Side-chain swaps in a minibinder designed against the ribonuclease P protein component

Target, the ribonuclease P protein component from Pseudomonadota (possibly one domain of it): MAGQSDQGFGFGTLDRLHRPGEFAAVMASRTRVAAGCFELRYRLRQPGDVALPADRARLGLIIPKRLAKRAVLRNLLKRLAREAFRNANPGLPPMDMVLRLAKPALAVGGQLDRPQRLSWRKTLDELLAGVPR

Starting minibinder, 73 residues: MVVMRMNAKLARIIKESGAKAFGILSVEPDEDSTEGPYYLITVPSKNKDDFMAYVDAVAEQTPGGRSEFVKEQ

In silico complex, binder last:
Amino acid sequence: MAGQSDQGFGFGTLDRLHRPGEFAAVMASRTRVAAGCFELRYRLRQPGDVALPADRARLGLIIPKRLAKRAVLRNLLKRLAREAFRNANPGLPPMDMVLRLAKPALAVGGQLDRPQRLSWRKTLDELLAGVPR
Amino acid sequence: MVVMRMNAKLARIIKESGAKAFGILSVEPDEDSTEGPYYLITVPSKNKDDFMAYVDAVAEQTPGGRSEFVKEQ
Repeated sequence: MAGQSDQGFGFGTLDRLHRPGEFAAVMASRTRVAAGCFELRYRLRQPGDVALPADRARLGLIIPKRLAKRAVLRNLLKRLAREAFRNANPGLPPMDMVLRLAKPALAVGGQLDRPQRLSWRKTLDELLAGVPR
Repeated sequence: MVVMRMNAKLARIIKESGAKAFGILSVEPDEDSTEGPYYLITVPSKNKDDFMAYVDAVAEQTPGGRSEFVKEQ
């Protein structure tokens, strides 16, 4: 009996990279996209990748403290990234992805207000749109 | 070359999962440590930013894992 899942628009355990080896495998990939202060690396799953039954994209996040020192900023960027991924995921092939902050995330005037959040979200959407389908 | 110092808990995971991905050149005991086992892990400078980001990610999910940047040669 096939399992039932409502993961089309969610971001659950099966949507995430969990193990260090999974992150390392994606980070070794030469296929990357960049937009603003973000970078996305991705890797198509290989036939020998038996850890997961899902035919869905998975996301790992790296938000280094040296590039985003405030915890509230790091948590916001993670939330925005997960939301952008959730919206893009129905159209993504079954690949493993790592999204990282590659440059300082500089908020205008230090503000994490709606215009700043929308600007980062638009950039994240652009980043994910760069992934080949 | 970039050298990072890590305790045994983190070093084991980084060596096992990241050796090929980041071109780890060496993993050597830190003979100057008096605080339990630490290791010096060396990668090519071209991989510095990727490796440091990866170590940060693994350390965040590894209770008791410790790392620090030592030098770039």

The site on the target comprised a helical patch running from P20 to A28, strand residues including I62, and nearby basic side chains such as R41, K78 and R100. The binder faced it with its first and second helices and a loop carrying its A21 and F22. All structures and binding outcomes described here were computed by a predictive model, and none was measured. Each variant was made from, and compared with, the best design up to that point, called the working design.

A53L, in the binder's second helix, was predicted to be severely damaging. The original alanine had rested against target I62, whereas the leucine variant could not be placed on the target with confidence. A bulky hydrophobic group may fit poorly here, although no reliable structure was available to show why. The starting sequence remained the working design.

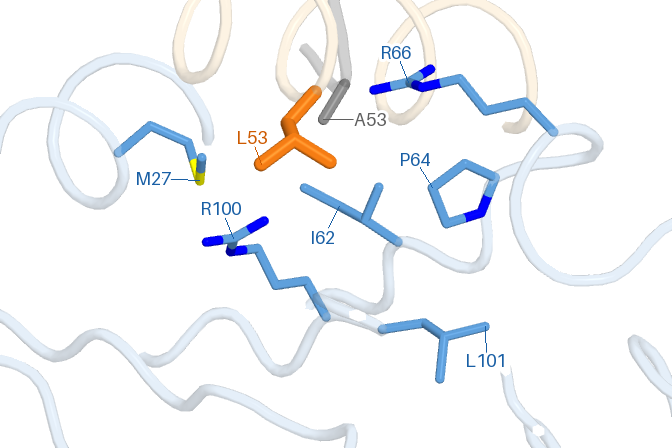
A53L near target I62, P64, R66 and R100, with the old side chain in gray, the new one in orange and target residues in blue. The close-ups each come from a single predicted structure, whose polar contacts are dashed; the description keeps to bonds found in a majority of the models.

D49S was predicted to be neutral. The aspartate, also in the second helix, had only grazed target R100, and the serine formed a hydrogen bond with it. That bond may simply have offset the loss of a negative charge near a basic surface. The swap was not kept.

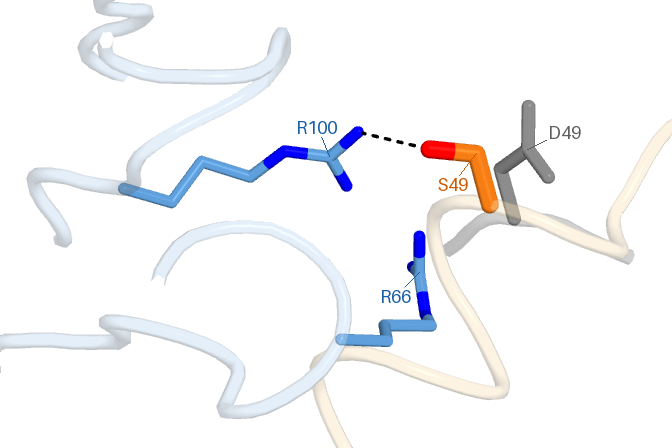
D49S with target R66 and R100.

A53G was predicted to impair binding. Without the methyl group, the position only brushed target I62 and R100. Binder D50 also lost its salt bridge to target R100, and binder A21 its contact with target A24. Glycine offers little packing surface and tends to destabilize helices, either of which could have loosened the interface. Alanine stayed.

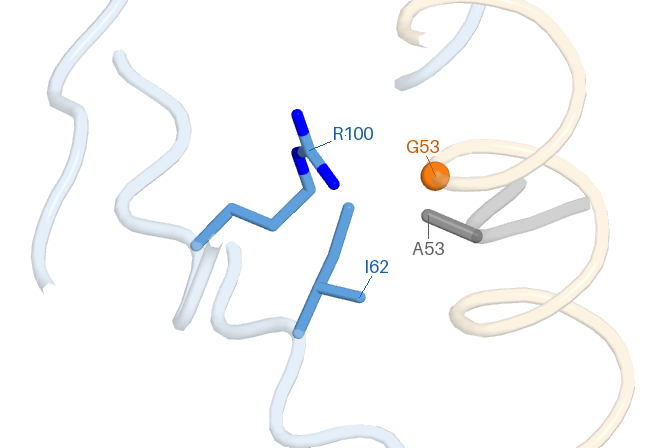
A53G with target I62 and R100.

The loop swap F22L was predicted to be harmful. Phenylalanine had lain against target A24 and M27, while leucine made no lasting contact. Binder A21 also left target A24, and binder D50 lost its hold on target M27 and R100. The larger, flat ring was probably needed to reach this nonpolar patch, and the variant was dropped.

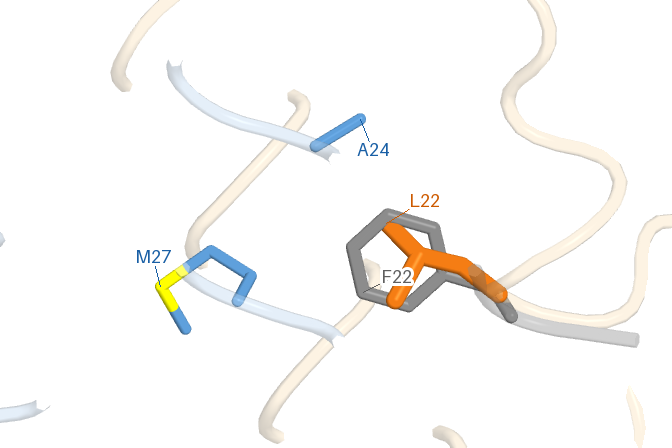
F22L with target A24 and M27.

A21Q was predicted to be deleterious and was not adopted. The binder's loop alanine had sat against target A24, but with glutamine the model found no dependable arrangement of the complex. A longer, polar side chain may be hard to accommodate where the loop approaches the target helix, though this could not be checked from contacts.

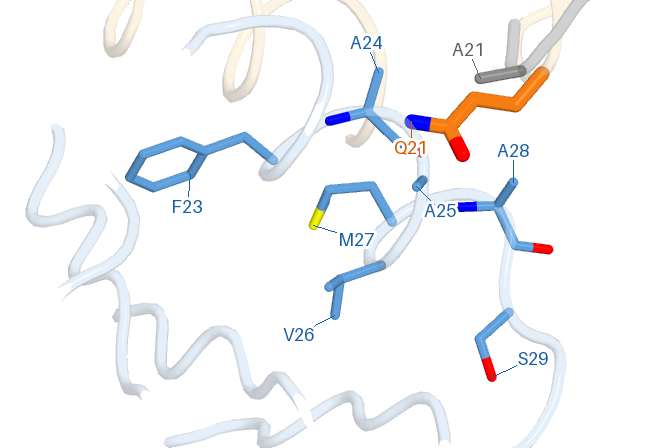
A21Q, with the variant laid onto the earlier design's pose, beside target residues F23 to S29.

S17W, in the binder's first helix, was predicted to improve binding. Serine had touched target P20, and tryptophan covered both P20 and its neighbor G21. Proline rings stack well against aromatic groups, and glycine leaves the backbone exposed, so the broad indole plausibly buried surface that serine could not. This variant became the working design.

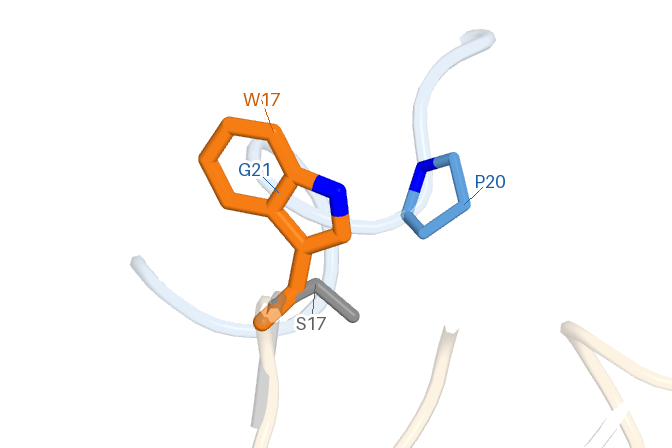
S17W with target P20 and G21.

A21G was predicted to be strongly deleterious. In place of the alanine's contact with target A24, there was no trustworthy binding mode at all. Glycine removes the methyl group and frees the backbone, so the loop may have lost both a point of contact and its shape. Alanine, which is small without being so flexible, was retained.

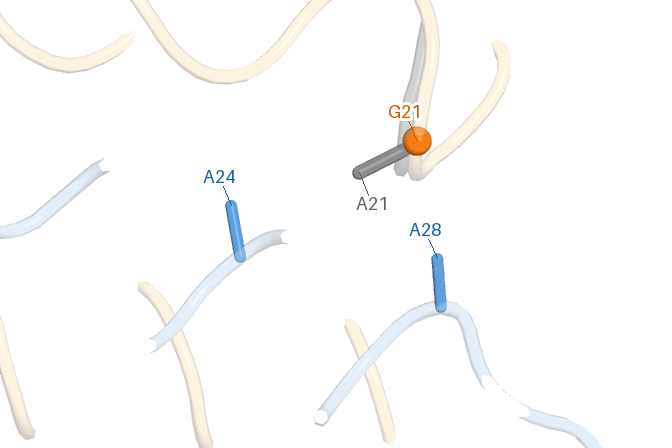
A21G with target A24 and A28.

A57M was predicted to be advantageous. From the second helix, alanine had reached only target I62, whereas methionine reached F23 as well, and binder Y54 gained contact with target M27. The long, flexible, nonpolar side chain appeared to fill space between the target's helix and strand. The working design now carried S17W+A57M.

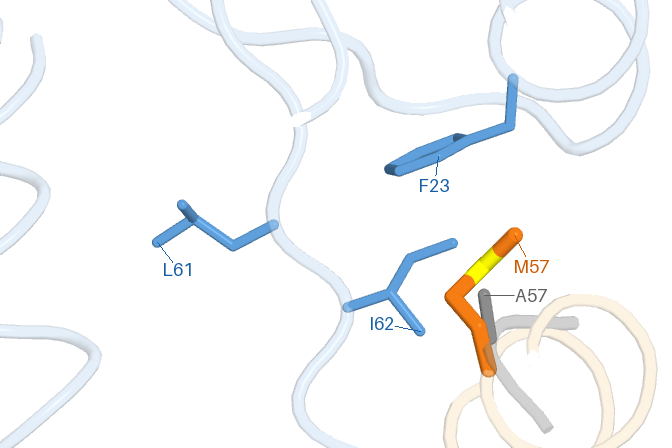
A57M with target F23, L61 and I62.

K9E+W17S was predicted to weaken binding. Position 9, in the first helix, stayed clear of the target as either lysine or glutamate. The return to serine at position 17 kept the contact with target P20 but gave up G21. That reversal of an earlier gain was the likelier cause, although this pair alone could not separate the swaps. Neither was kept.

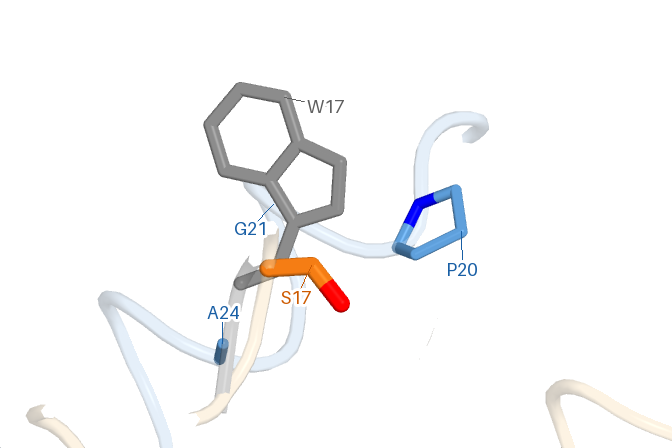
W17S with target P20, G21 and A24.

For I13L+E60V, the predicted effect was very harmful. In the first helix, isoleucine had leaned on target P20, and leucine no longer did so. In the second, valine could not replace the salt bridge from E60 to target K78. Binder Y54 also lost contact with target M27. Since a nonpolar contact and a charge pair disappeared together, the damage could not be assigned to either swap, and both were discarded.

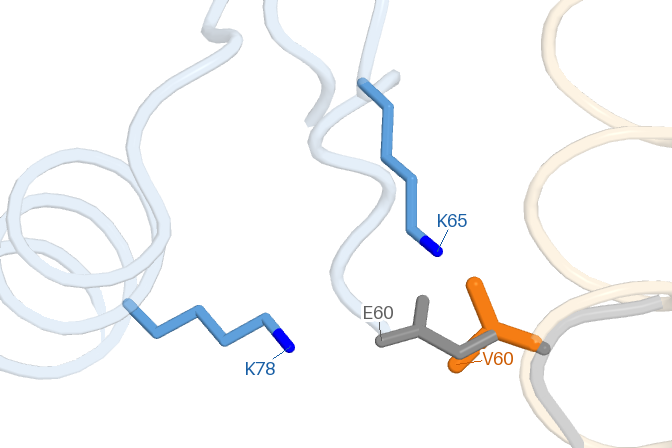
E60V with target K65 and K78.

A21I+F22Y was predicted to impair binding severely. Isoleucine extended the contact at binder position 21 from target A24 to A28, but tyrosine only skimmed target M27, against which phenylalanine had rested. Binder Y54 lost M27 too. The branched side chain may have pushed the loop outward, or the added hydroxyl may have suited the nonpolar patch poorly. Their effects were not separated, and the loop was left as it was.

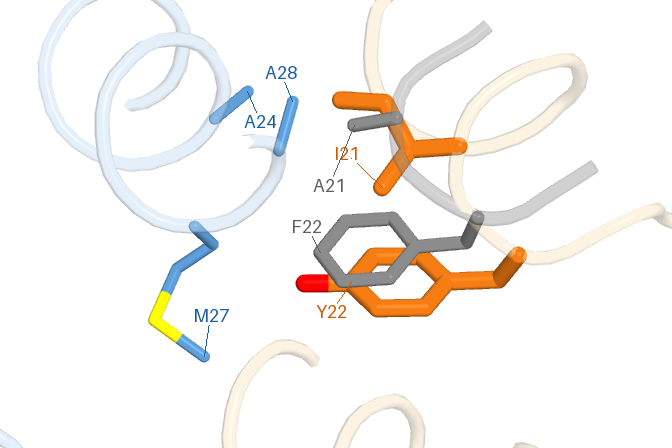
A21I+F22Y with target A24, M27 and A28.

M57W was predicted to be tolerated, with no clear gain. Tryptophan kept the contacts with target F23 and I62 and added R19 and P20, while binder V58 lost its own contact with P20. The larger ring seemed to take over surface that a neighbor had already covered. Methionine was retained, although the position evidently had room for either large hydrophobic residue.

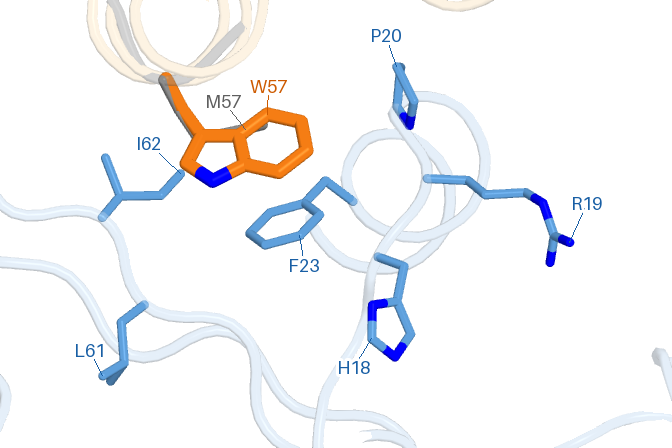
M57W with target R19, P20, F23 and I62.

D50Y was predicted to be damaging. In the working design, this second-helix aspartate formed salt bridges with target R32, R41 and R100, despite lying near the like-charged E39. Tyrosine lay against target M27, E39, R41 and R100 and hydrogen-bonded to E39 and R41. Elsewhere, a backbone hydrogen bond between binder D49 and target R100 vanished, as did the salt bridge from binder E60 to target K78. Charge pairing with the arginines appeared to be worth more than the added packing, and aspartate stayed.

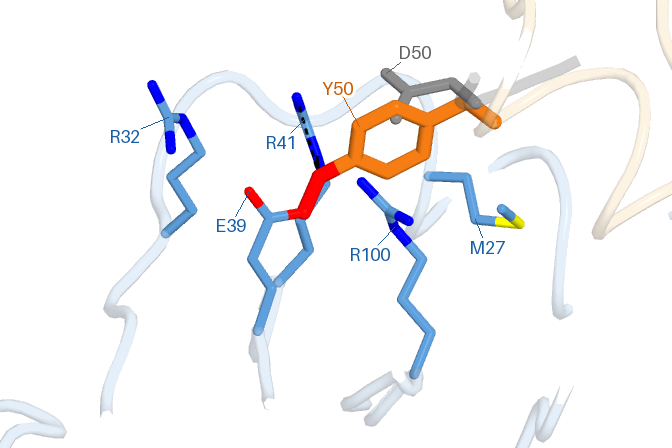
D50Y with target M27, R32, E39, R41 and R100.

Q61K was predicted to be harmless but unhelpful. At the end of the second helix, glutamine had made glancing contact with target H18 and P20, and lysine did so only with H18. The position was probably too peripheral for the new positive charge to matter. The working design was unchanged.

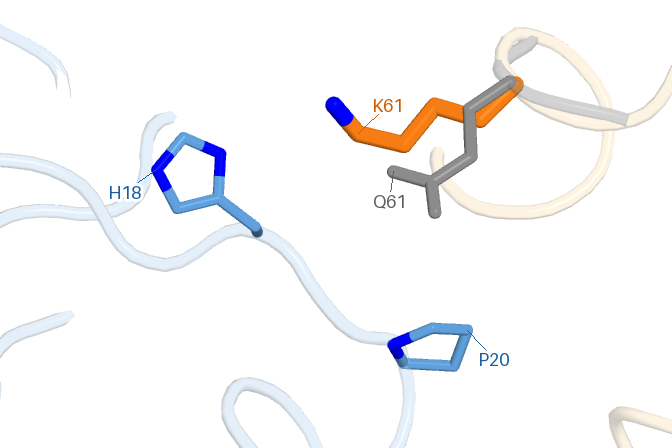
Q61K with target H18 and P20.

K9E on its own was predicted to leave binding essentially unchanged and was not adopted. Neither side chain engaged the target, so the charge reversal had no direct partner. Because it was made on the same working design as K9E+W17S, the result pointed to removal of the tryptophan as the source of that pair's predicted loss.

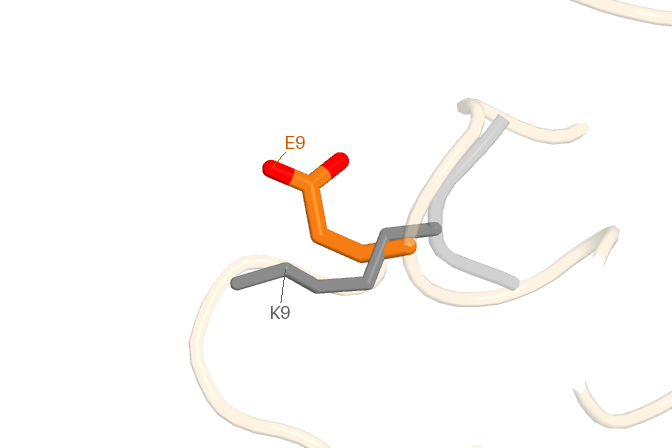
K9E, with no target residue close enough to be drawn.

A53I was predicted to be highly damaging. By this stage the alanine lay only loosely against target I62, P64 and R100, and isoleucine made firmer contact with I62 and R100. However, the backbone hydrogen bond between binder D49 and target R100 was lost, along with the salt bridge from binder E60 to target K78. As with leucine, nonpolar bulk seemed ill suited to a spot bordered by arginine, and it may have shifted the helix. The swap was rejected.

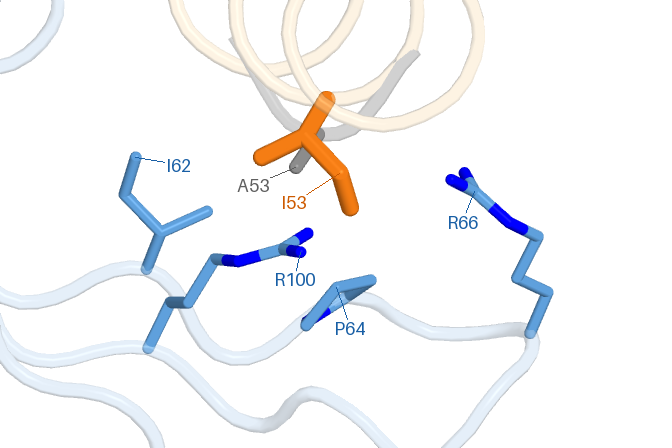
A53I with target I62, P64, R66 and R100.

A53D+T62N was predicted to be beneficial. Aspartate replaced the alanine's slight contacts with closer ones to target P64 and R100, and it formed salt bridges with R66 and R100. Binder position 62, in a loop, had no persistent target contact before or after. The gain came despite the loss of the backbone hydrogen bond between binder D49 and target R100, and of the contact between binder Y54 and target M27. A compact acidic group between arginines was the likely explanation, although neither swap was tried alone. Both entered the working design.

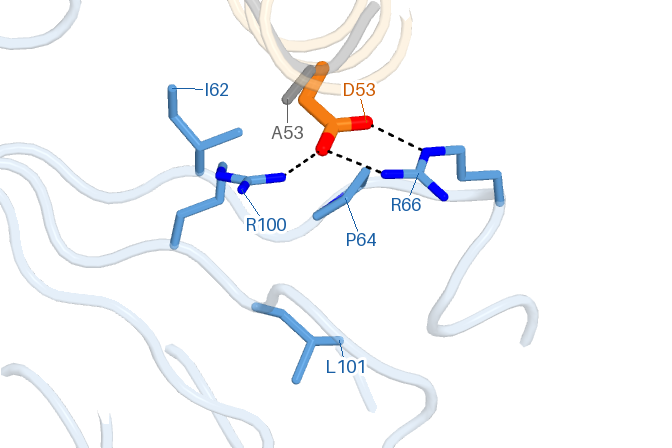
A53D with target I62, P64, R66 and R100.

I13F was predicted to be deleterious. Phenylalanine still met target P20, as isoleucine had, but other contacts moved. Binder A21 traded target A24 for M27, binder D53 no longer lay against target R100, and binder E60 lost its salt bridge to target K78. The ring may have tilted the binder, suggesting that side-chain shape mattered here as well as hydrophobicity. Isoleucine was kept.

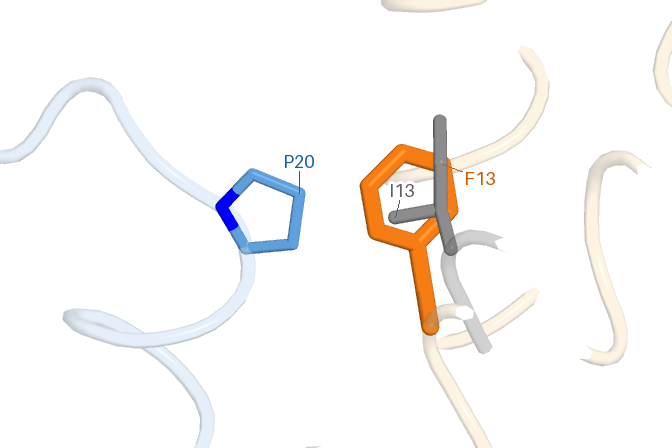
I13F with target P20.

A21W+Q61I was predicted to be very harmful and was discarded. Tryptophan added target A25 to the alanine's contacts with A24 and A28. Isoleucine merely brushed target H18, where glutamine had also grazed P20 and F23, and binder D53 lost its close fit against target R100. The earlier results at both positions made crowding by the tryptophan the more plausible cause, but the pair did not isolate it.

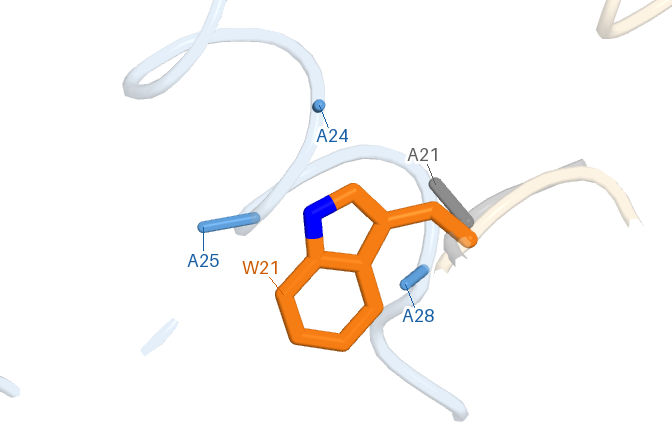
A21W with target A24, A25 and A28.

The best design overall carried S17W+A53D+A57M+T62N. It was predicted to bind far better than the starting sequence, and its interface was modelled with confidence.

Final sequence: MVVMRMNAKLARIIKEWGAKAFGILSVEPDEDSTEGPYYLITVPSKNKDDFMDYVDMVAEQNPGGRSEFVKEQ

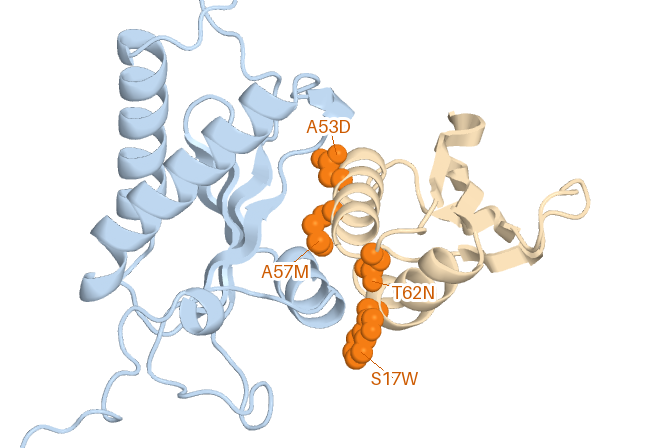
The whole final complex, with the target in pale blue, the binder in pale orange and side chains that differ from the start as orange spheres.

Taken together, the predictions favored a binder that covered the target's nonpolar patch with well-fitted hydrophobic side chains. Target P20 was enclosed by binder I13, W17, Y54 and V58, with the large aromatic at position 17 extending over target G21. Binder Y54, which was never varied, also hydrogen-bonded to the backbone of target P20 and lay against F23 and A24. Binder position 57 favored a large nonpolar residue, methionine or tryptophan, spanning target F23 and I62. In the loop, the preferred residues were alanine at position 21, against target A24 and A28, and phenylalanine at position 22, against target M27.

Along the target's basic edge, the predictions favored acidic side chains on the second helix. In the final model, binder D50 paired with target R41 and R100, D53 with R66 and R100, D49 with R66, and E60 with K78, while binder D56 hydrogen-bonded to the backbone of target K65. Binder positions 9, 49 and 61 each accepted the single swap tried there.

The predictions disfavored glycine or bulky hydrophobic residues at binder position 53, every replacement tried at position 21, leucine at 22, phenylalanine at 13 and tyrosine in place of the charge at 50. Extra contact at a swapped residue was not enough by itself, and it tended to accompany better predicted binding only when the surrounding salt bridges and packing largely survived.